# Mutating a nanobody against an eL8/eL30/eS12/Gadd45 domain protein

The target was a ribosomal protein eL8/eL30/eS12/Gadd45 domain-containing protein from Amylolactobacillus.

Target sequence: MIDNKQKVLNLLGLAQKAGKVISGTEMVAHAIQGKTVNLVLLASDSSENTIKEFAFLSDKFQIQLVSTFSSQEISDALGKKRKVVAVQDRGFSRAMLDKLNKECD

Starting nanobody, numbered sequentially along the chain: QVQLVESGGGLVQAGGSLRLSCAASGFTSSVLIMAWYRQAPGKEREWVAAIFVSDDSTKYADSVKGRFTISRDNAKNTVYLQMNSLKPEDTAVYYCYVNANGMYWGQGTQVTVSA

Backbone model:
């Protein structure tokens, strides 16, 4: 049985294949400020300054931020080295958030 | 089980001061941000101030800089908003907000500033 964290990572991979994922610190920060993304995934092993920067931005612009996954987990799901990514799709974002709210280990 | 309880709202004359409190409890994830928002009648909710819990760094909306101070109690998850030099334009329902791998909102407390 695939746990809910792995289901979220699988959905992230599908969102990328659908062209609905952007990545990179600068690109994601701009998208938050423009309110063009629905969900930000920030690697849990990011630096304290990076976490702080994105926490303030996501708060100010009311964009959902989660830091549940390590950079390795995010990178494995996308097939590319990534620490900061965002989902530009309400359907994918809602499905991912629903599974995070039902997380069981 | 997550609870955000605001207090300290009320009626005050222009130029006066109020201090809002928000007691946060029941979180299973680390709190990243505690913040205050406000919503005036007929307007969209707007961000007022935020504090990053790890180092108490703060940020403010331009409309309140120099008049409002956000702070928190280091021993517990309680956030404060000291509001000085209040103006009628500050009249709104003030909402506590917490980011802890999720977005959590309080019920709001009314602040009314009379001319």
């Amino acid at each position: 049985m695939i746990d809910n964290k792995q289901k979220v990572l699988n959905l992230l991979g599908l969102a990328q294949k659908a062209g609905k994922v952007i990545s990179g610190t600068e690109m994601v920060a701009h998208a938050i400020q423009g309110k063009t993304v629905n969900l930000v995934l920030l690697a849990s092993d990011s630096s304290e300054n990076t976490i702080k920067e994105f926490a303030f931005l996501s708060d100010k612009f009311q964009i959902q931020l989660v830091s549940t996954f390590s950079s390795q987990e995010i990178s494995d799901a996308l097939g590319k080295k990534r620490k900061v990514v965002a989902v530009q799709d309400r359907g994918f974002s809602r499905a991912m958030l629903d599974k995070l709210n039902k997380e069981c280990d | 089980q997550v609870q955000l309880v605001e207090s300290g709202g009320g009626l005050v004359q222009a130029g006066g001061s109020l201090r809002l409190s928000c007691a946060a409890s029941g979180f299973t994830s680390s709190v990243l941000i505690m913040a205050w928002y406000r919503q005036a009648p007929g307007k969209e909710r707007e961000w007022v101030a935020a504090i990053f819990v790890s180092d108490d760094s703060t940020k403010y909306a331009d409309s309140v800089k120099g008049r409002f101070t956000i702070s928190r109690d280091n021993a517990k998850n309680t956030v404060y908003l000291q509001m000085n030099s209040l103006k009628p334009e500050d009249t709104a329902v003030y909402y506590c907000y917490v980011n802890a791998n999720g977005m959590y909102w309080g019920q709001g407390t009314q602040v009314t500033v009379s001319a």

All the structures and binding outcomes here were computer predictions, with nothing measured.

## 1. Positions 52 and 57

Our first candidate, Phe52→Tyr + Ser57→Gly, came out far behind the starting design in the prediction. In the binder's CDR2, Phe52 had rested against the target's Glu48, Ile51, Lys52, Ala55 and Phe56, while Ser57 hydrogen-bonded to Lys52. The candidate could not be placed reliably. Perhaps the added ring hydroxyl crowded the helix, or perhaps the serine's bond was missed.

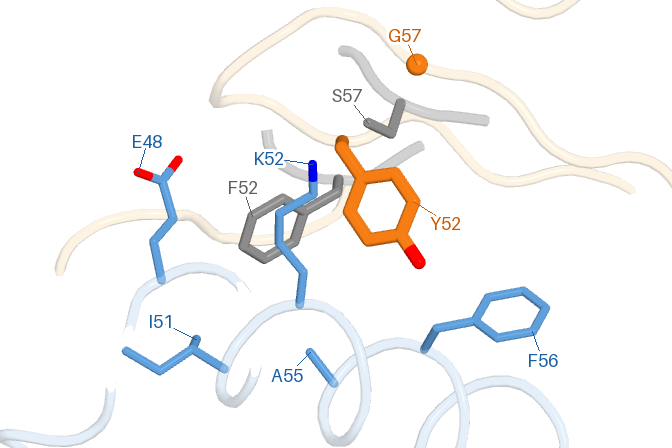
Phe52→Tyr + Ser57→Gly near target Glu48, Lys52 and Phe56, with old side chains gray, new ones orange and target residues blue. Only one of the repeated predictions is pictured each time, with dashes for its possible hydrogen bonds; the text follows the consensus of the predictions, so the two can differ.

## 2. Position 59

Lys59→Glu was predicted to be strongly deleterious, leaving no dependable binding mode. This CDR2 lysine had lain against the target's Phe56. Glutamate is shorter and negative, so it probably suited both that ring and the target's nearby Asp59 less well.

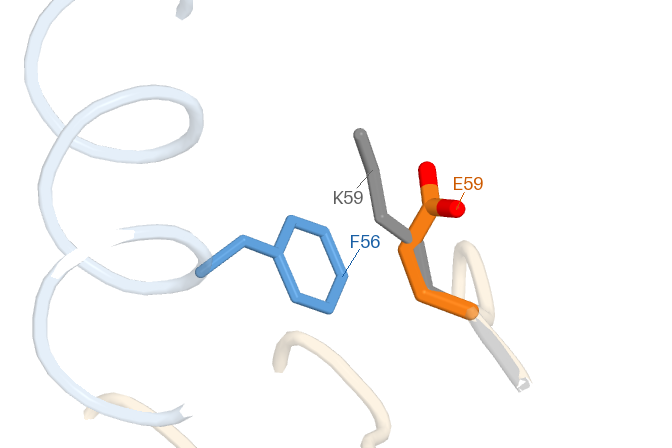
Lys59→Glu beside target Phe56, overlaid on the earlier pose.

## 3. Positions 33, 35 and 52

With Ile33→Val + Ala35→Arg + Phe52→Glu, the prediction fell far behind. In CDR1, Ile33 had covered the target's Ala55, Phe56 and Asp59, and Ala35 had only grazed Asp59. No trustworthy complex emerged. Trimming a hydrophobic side chain and bringing charges into this snug patch could each have hurt.

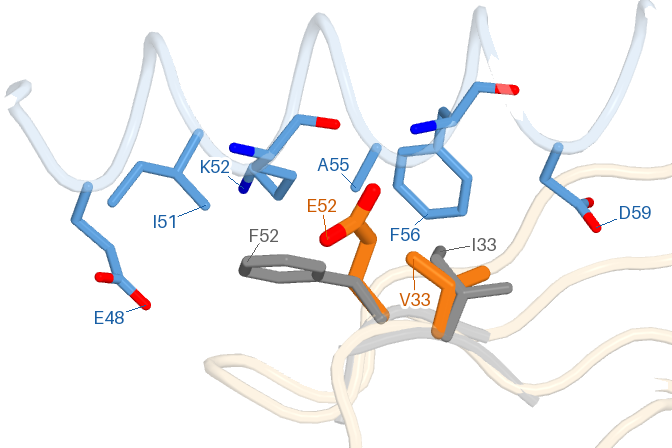
Phe52→Glu + Ile33→Val on the earlier pose, with target Glu48, Ala55, Phe56 and Asp59.

## 4. Positions 33 and 97

Ile33→Phe + Tyr97→Phe also came out far behind, its predicted placement uncertain. Binder Ile33 and CDR3's Tyr97 had both leaned on the target's Asp59. A ring may have been too bulky at 33, or the hydroxyl at 97 may have mattered.

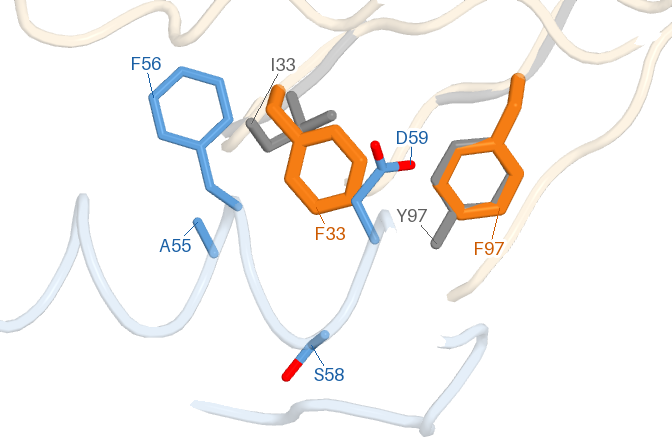
Ile33→Phe + Tyr97→Phe on the earlier pose, near target Ala55, Phe56 and Asp59.

## 5. Positions 50 and 99

The prediction put Ala50→Ile + Asn99→Ser behind. CDR2's Ala50 had sat against the target's Phe56, while CDR3's Asn99 merely brushed Leu65. Isoleucine may have overfilled the space beside the ring, but without a credible pose that remained a guess.

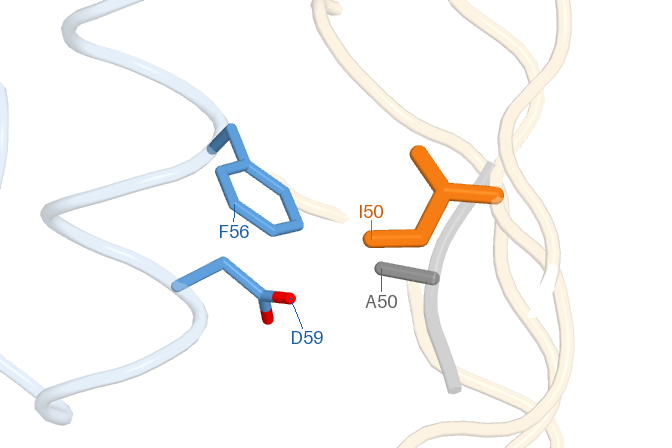
Ala50→Ile with target Phe56 and Asp59.

## 6. Positions 52 and 97

Phe52→His + Tyr97→Arg was predicted to be deleterious. Arg97 gained a salt bridge and a backbone hydrogen bond with the target's Asp59. However, the smaller, more polar His52 kept only target Lys52 and Phe56, and binder Ser54 and Ser57 lost their hydrogen bonds to Glu48 and Lys52. The new charge pair apparently could not pay for a loosened CDR2.

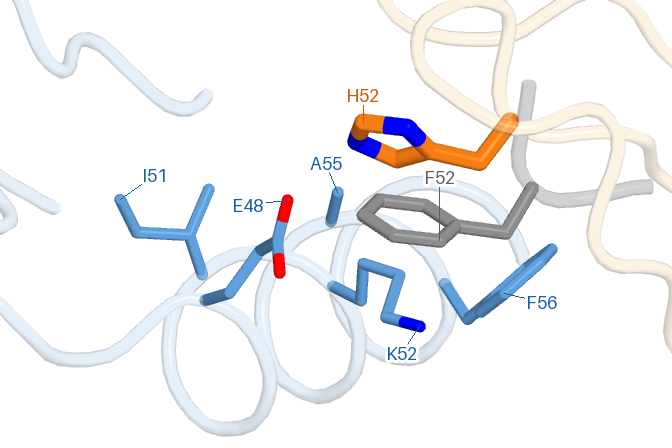
Phe52→His facing target Glu48, Ile51, Lys52, Ala55 and Phe56.

## 7. Position 99

Asn99→Gln came out ahead in the prediction and became the best design so far. Where asparagine had brushed the target's Leu65, glutamine hydrogen-bonded to the backbone of Ala55, presumably because its extra methylene gave the amide enough reach. Binder Tyr97 also picked up target Gln62, although binder Asn101 lost its bond to the backbone of Ser67.

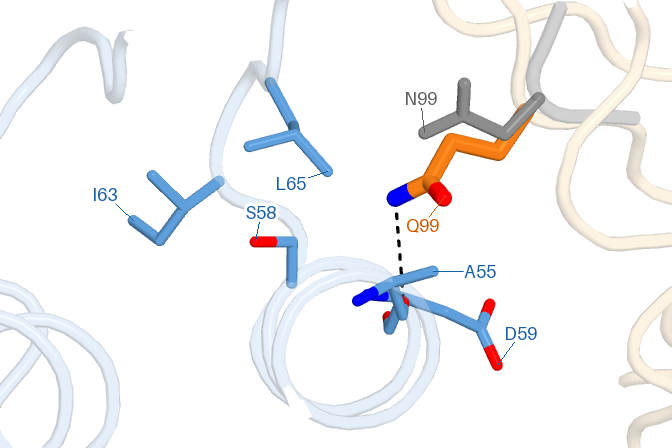
Asn99→Gln among target Ala55, Ser58, Ile63 and Leu65.

## 8. Positions 33, 52 and 57

Building on Gln99, Ile33→Tyr + Phe52→Asn + Ser57→Ile was predicted to be highly deleterious, and gave no reliable complex. It enlarged one residue beside the target's Phe56, made another small and polar, and removed the hydroxyl that bonded to target Lys52. Any of these could have been responsible.

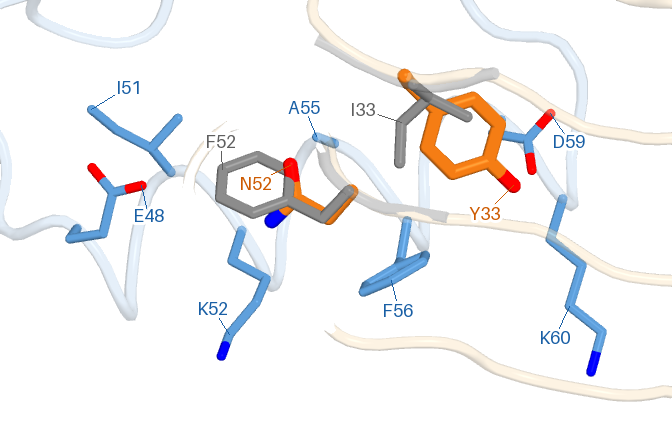
Phe52→Asn + Ile33→Tyr on the earlier pose, with target Lys52, Ala55, Phe56 and Asp59.

## 9. Positions 32 and 57

Leu32→Gly + Ser57→Arg landed far behind in the prediction, with its docking unresolved. CDR1's Leu32 had touched the target's Ala55 and Leu65, and glycine offered no side chain in return. Arginine, meanwhile, would have put a positive charge where serine had bonded to target Lys52.

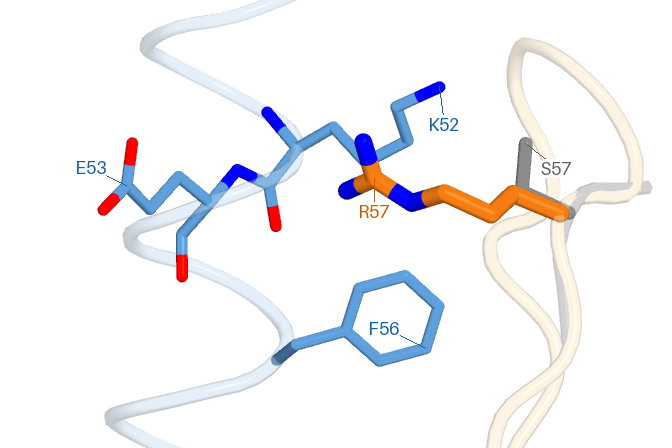
Ser57→Arg on the earlier pose, beside target Lys52, Glu53 and Phe56.

## 10. Positions 52 and 103

For Phe52→Asp + Met103→Arg, the predicted effect was again severely deleterious. CDR3's Met103 had rested on the target's Gln62 and Gln64. With no convincing pose we could not apportion blame, though a short carboxylate seemed a poor substitute for a ring against target Ile51 and Phe56.

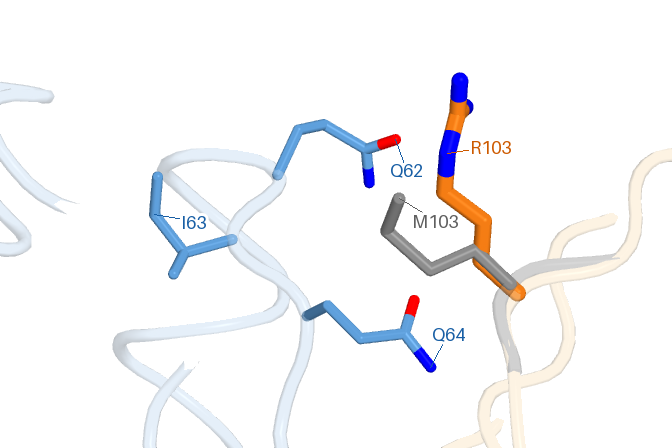
Met103→Arg on the earlier pose, with target Gln62, Ile63 and Gln64.

## 11. Positions 52, 101 and 102

Phe52→Ile + Asn101→Arg + Gly102→Tyr came out far behind and lacked a dependable predicted arrangement. Isoleucine kept position 52 hydrophobic but gave up the flat ring. Binder Asn101 and Gly102 had only skimmed the target around Gln64, so bulk in CDR3 was another possible cause.

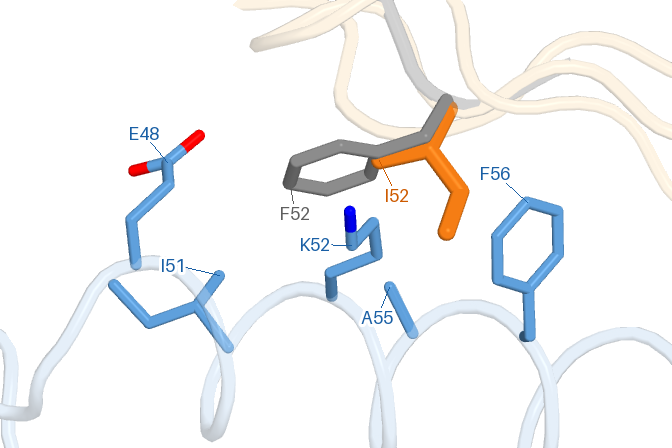
Phe52→Ile on the earlier pose, facing target Ile51, Lys52, Ala55 and Phe56.

## 12. Positions 101, 102 and 103

Asn101→Ile + Gly102→Asp + Met103→Phe was predicted to be strongly deleterious, and it too found no secure placement. Of these binder residues, only Met103 had made substantial contact, with target Gln62 and Gln64. The old contacts did little to explain so large a loss.

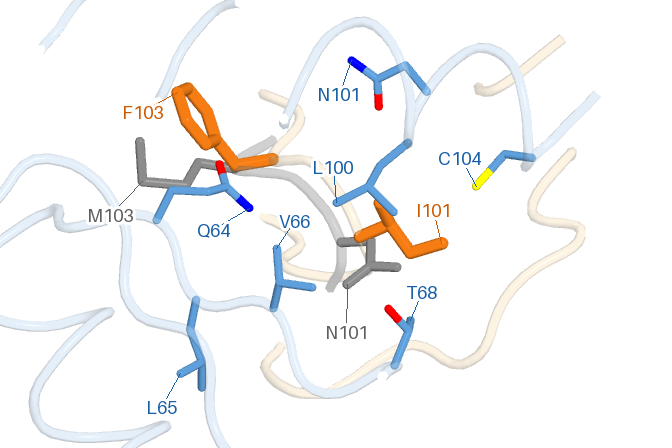
Asn101→Ile + Met103→Phe near target Gln64, Val66, Leu100 and Asn101.

## 13. Positions 100 and 101

Ala100→His + Asn101→Leu was predicted to be beneficial, and we carried both forward. The binder's Asn101 had hardly reached the target, but leucine settled against target Leu100 and Asn101, and its backbone hydrogen-bonded to the latter. His100 made no lasting contact, whereas alanine had grazed target Leu65. That pointed to the leucine's hydrophobic contact, although neither mutation was tested alone.

Elsewhere, binder Leu32 reached target Ile51 and framework Trp47 reached Lys60. Framework Tyr37 now lay against target Gln62 but lost hydrogen bonds to it and to the Asp59 side chain.

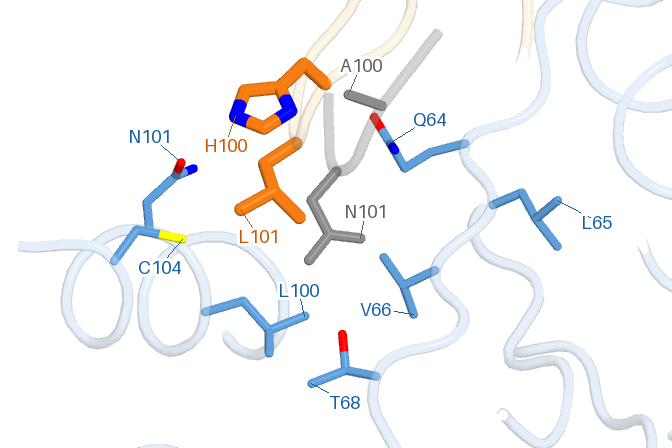
Asn101→Leu + Ala100→His near target Leu65, Val66, Leu100 and Asn101.

## 14. Positions 102 and 103

Gly102→Arg + Met103→Arg was predicted to be neutral, so the best design so far stood. Arg102 gave up glycine's backbone bond to the target's Gln64, and Arg103 exchanged methionine's contacts along Gln62 to Gln64 for a bond to the Gln62 backbone. Binder Gln99 gained contact with Gln64, but it and Leu101 lost hydrogen bonds. This edge evidently tolerated long, charged side chains without a net gain.

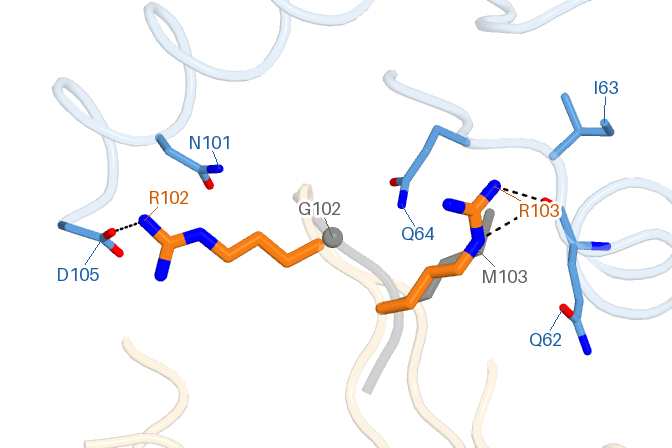
Met103→Arg + Gly102→Arg with target Gln62, Gln64, Asn101 and Asp105.

## 15. Positions 35, 50 and 97

The prediction placed Ala35→Leu + Ala50→Thr + Tyr97→Gly far behind, with no clear binding mode. The binder's alanines had sat by the target's Asp59 and Phe56, so enlarging them may have caused crowding. Glycine also removed the ring that had rested on Asp59.

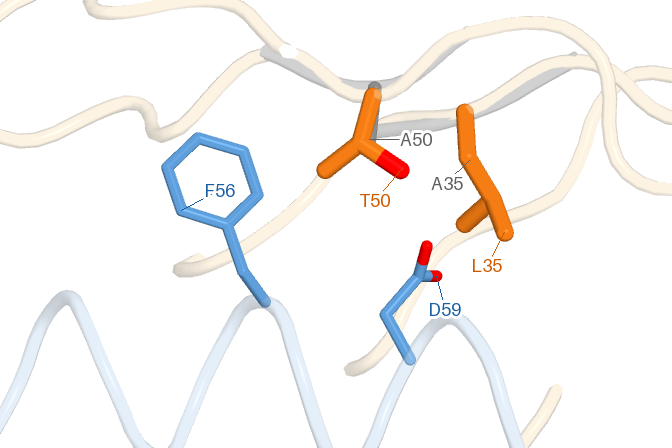
Ala50→Thr + Ala35→Leu on the earlier pose, beside target Phe56 and Asp59.

## 16. Positions 28, 54 and 102

Thr28→Ile + Ser54→Lys + Gly102→Arg came out ahead in the prediction and became the best design so far. CDR2's Lys54 turned serine's hydrogen bond with the target's Glu48 into a salt bridge, although binder Asp55 now sat close to that same negative charge. CDR1's Ile28 had no persistent contact, where threonine had grazed target Cys104.

Arg102 again lost the backbone bond to target Gln64, and binder Gln99 and Leu101 lost bonds to target Ser58 and Asn101. The salt bridge was the likeliest benefit, but it was never isolated.

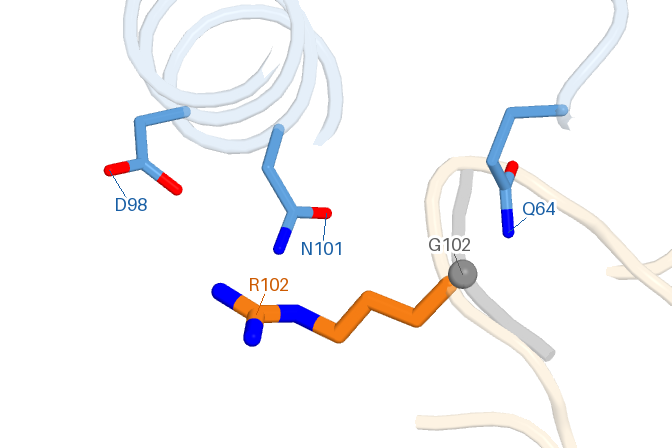
Gly102→Arg near target Gln64, Asp98 and Asn101.

## 17. Positions 99, 101 and 103

Gln99→Asn + Leu101→Asn + Met103→Arg was predicted to be strongly deleterious. Gln99 had bonded to the backbones of target Ile63 and Leu65, and asparagine kept only the Ile63 bond. Binder position 101 left target Leu100 and Asn101, and Phe52 lost Glu48. All the new residues hydrogen-bonded to target Gln64, yet this apparently could not replace the lost reach and hydrophobic contact.

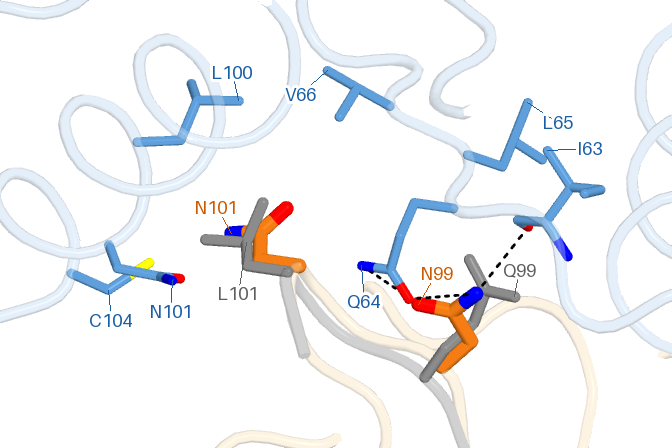
Leu101→Asn + Gln99→Asn with target Ile63, Gln64, Leu65 and Leu100.

## 18. Positions 54, 99 and 100

Lys54→Ser + Gln99→Asn + His100→Ser finished far behind in the prediction. The salt bridge to the target's Glu48 reverted to a hydrogen bond, and Asn99 again missed the Leu65 backbone. Binder Ser100 and Leu101 gained backbone bonds to target Gln64, and Leu101 to target Asn101, seemingly too little to compensate.

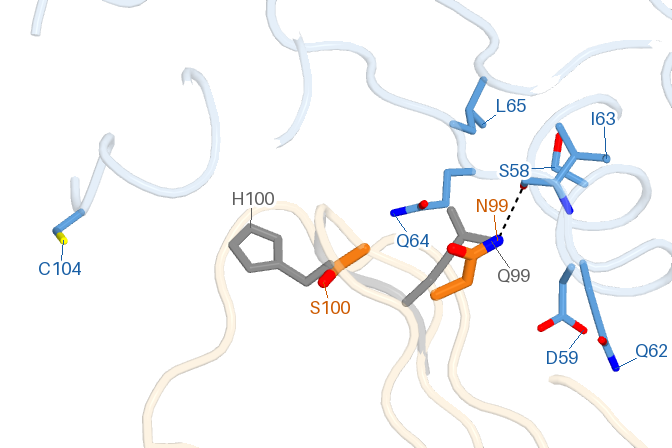
Gln99→Asn + His100→Ser among target Ile63, Gln64 and Leu65.

## 19. Positions 32 and 33

Leu32→Lys + Ile33→Asn was predicted to be deleterious. Lys32 traded contact with the target's Ala55 for a bond to the Leu65 backbone. Asn33 kept isoleucine's neighbors and added bonds to the Ala55 backbone and Asp59, while binder Phe52 lost target Glu48. Burying polar groups means stripping away their water, which may have cost more than the new bonds returned.

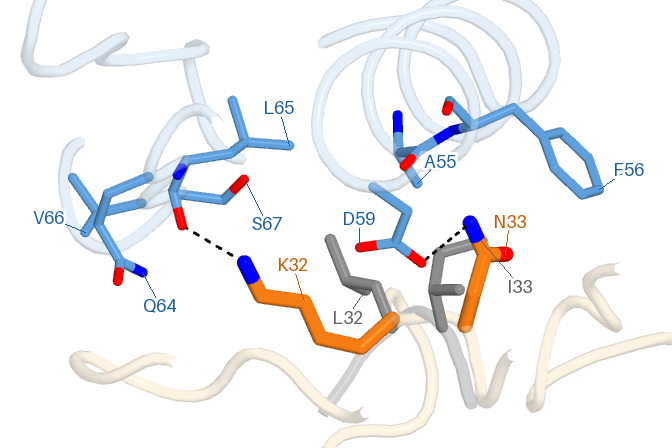
Ile33→Asn + Leu32→Lys near target Ala55, Phe56, Asp59 and Leu65.

## The final design and what this target wanted

Candidate 16 was the best overall, far ahead of the start in the prediction and with a confidently modelled interface. It carried Thr28→Ile + Ser54→Lys + Asn99→Gln + Ala100→His + Asn101→Leu + Gly102→Arg.

Final sequence: QVQLVESGGGLVQAGGSLRLSCAASGFISSVLIMAWYRQAPGKEREWVAAIFVKDDSTKYADSVKGRFTISRDNAKNTVYLQMNSLKPEDTAVYYCYVQHLRMYWGQGTQVTVSA

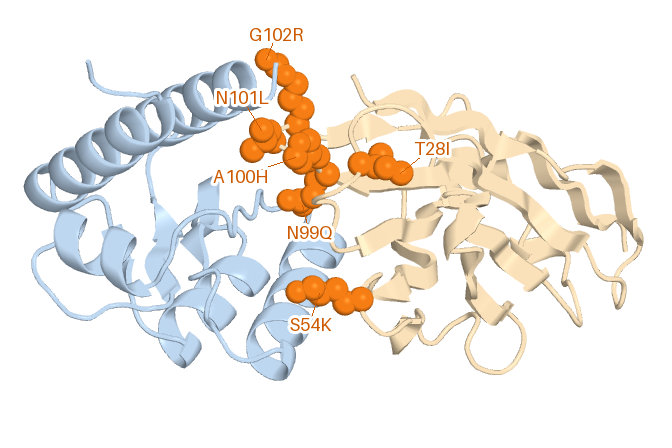
The final complex, with the target pale blue, the binder pale orange and side chains differing from the start as orange spheres.

So what did the predictions favor? Along the target helix bearing Ala55 and Phe56, they favored close hydrophobic contact from binder Leu32, Ile33, a small Ala50 and the ring of Phe52, with Lys59 alongside. Every candidate that replaced Phe52 fell behind, though always with other mutations present. Around this core, the preferred design had Lys54 and Asp55 paired with target Glu48 and Lys52, Ser57 bonded to Lys52, and Tyr37, Trp47 and Tyr97 gathered at target Asp59.

In CDR3, the predictions favored a glutamine at 99, long enough to reach the target backbone at Ile63 and Leu65, and a leucine at 101 against target Leu100. Binder positions 102 and 103 could tolerate arginine. They argued against glutamate at binder position 59, against resizing the core residues or making them polar, and against giving up hydrophobic contact simply to collect more hydrogen bonds.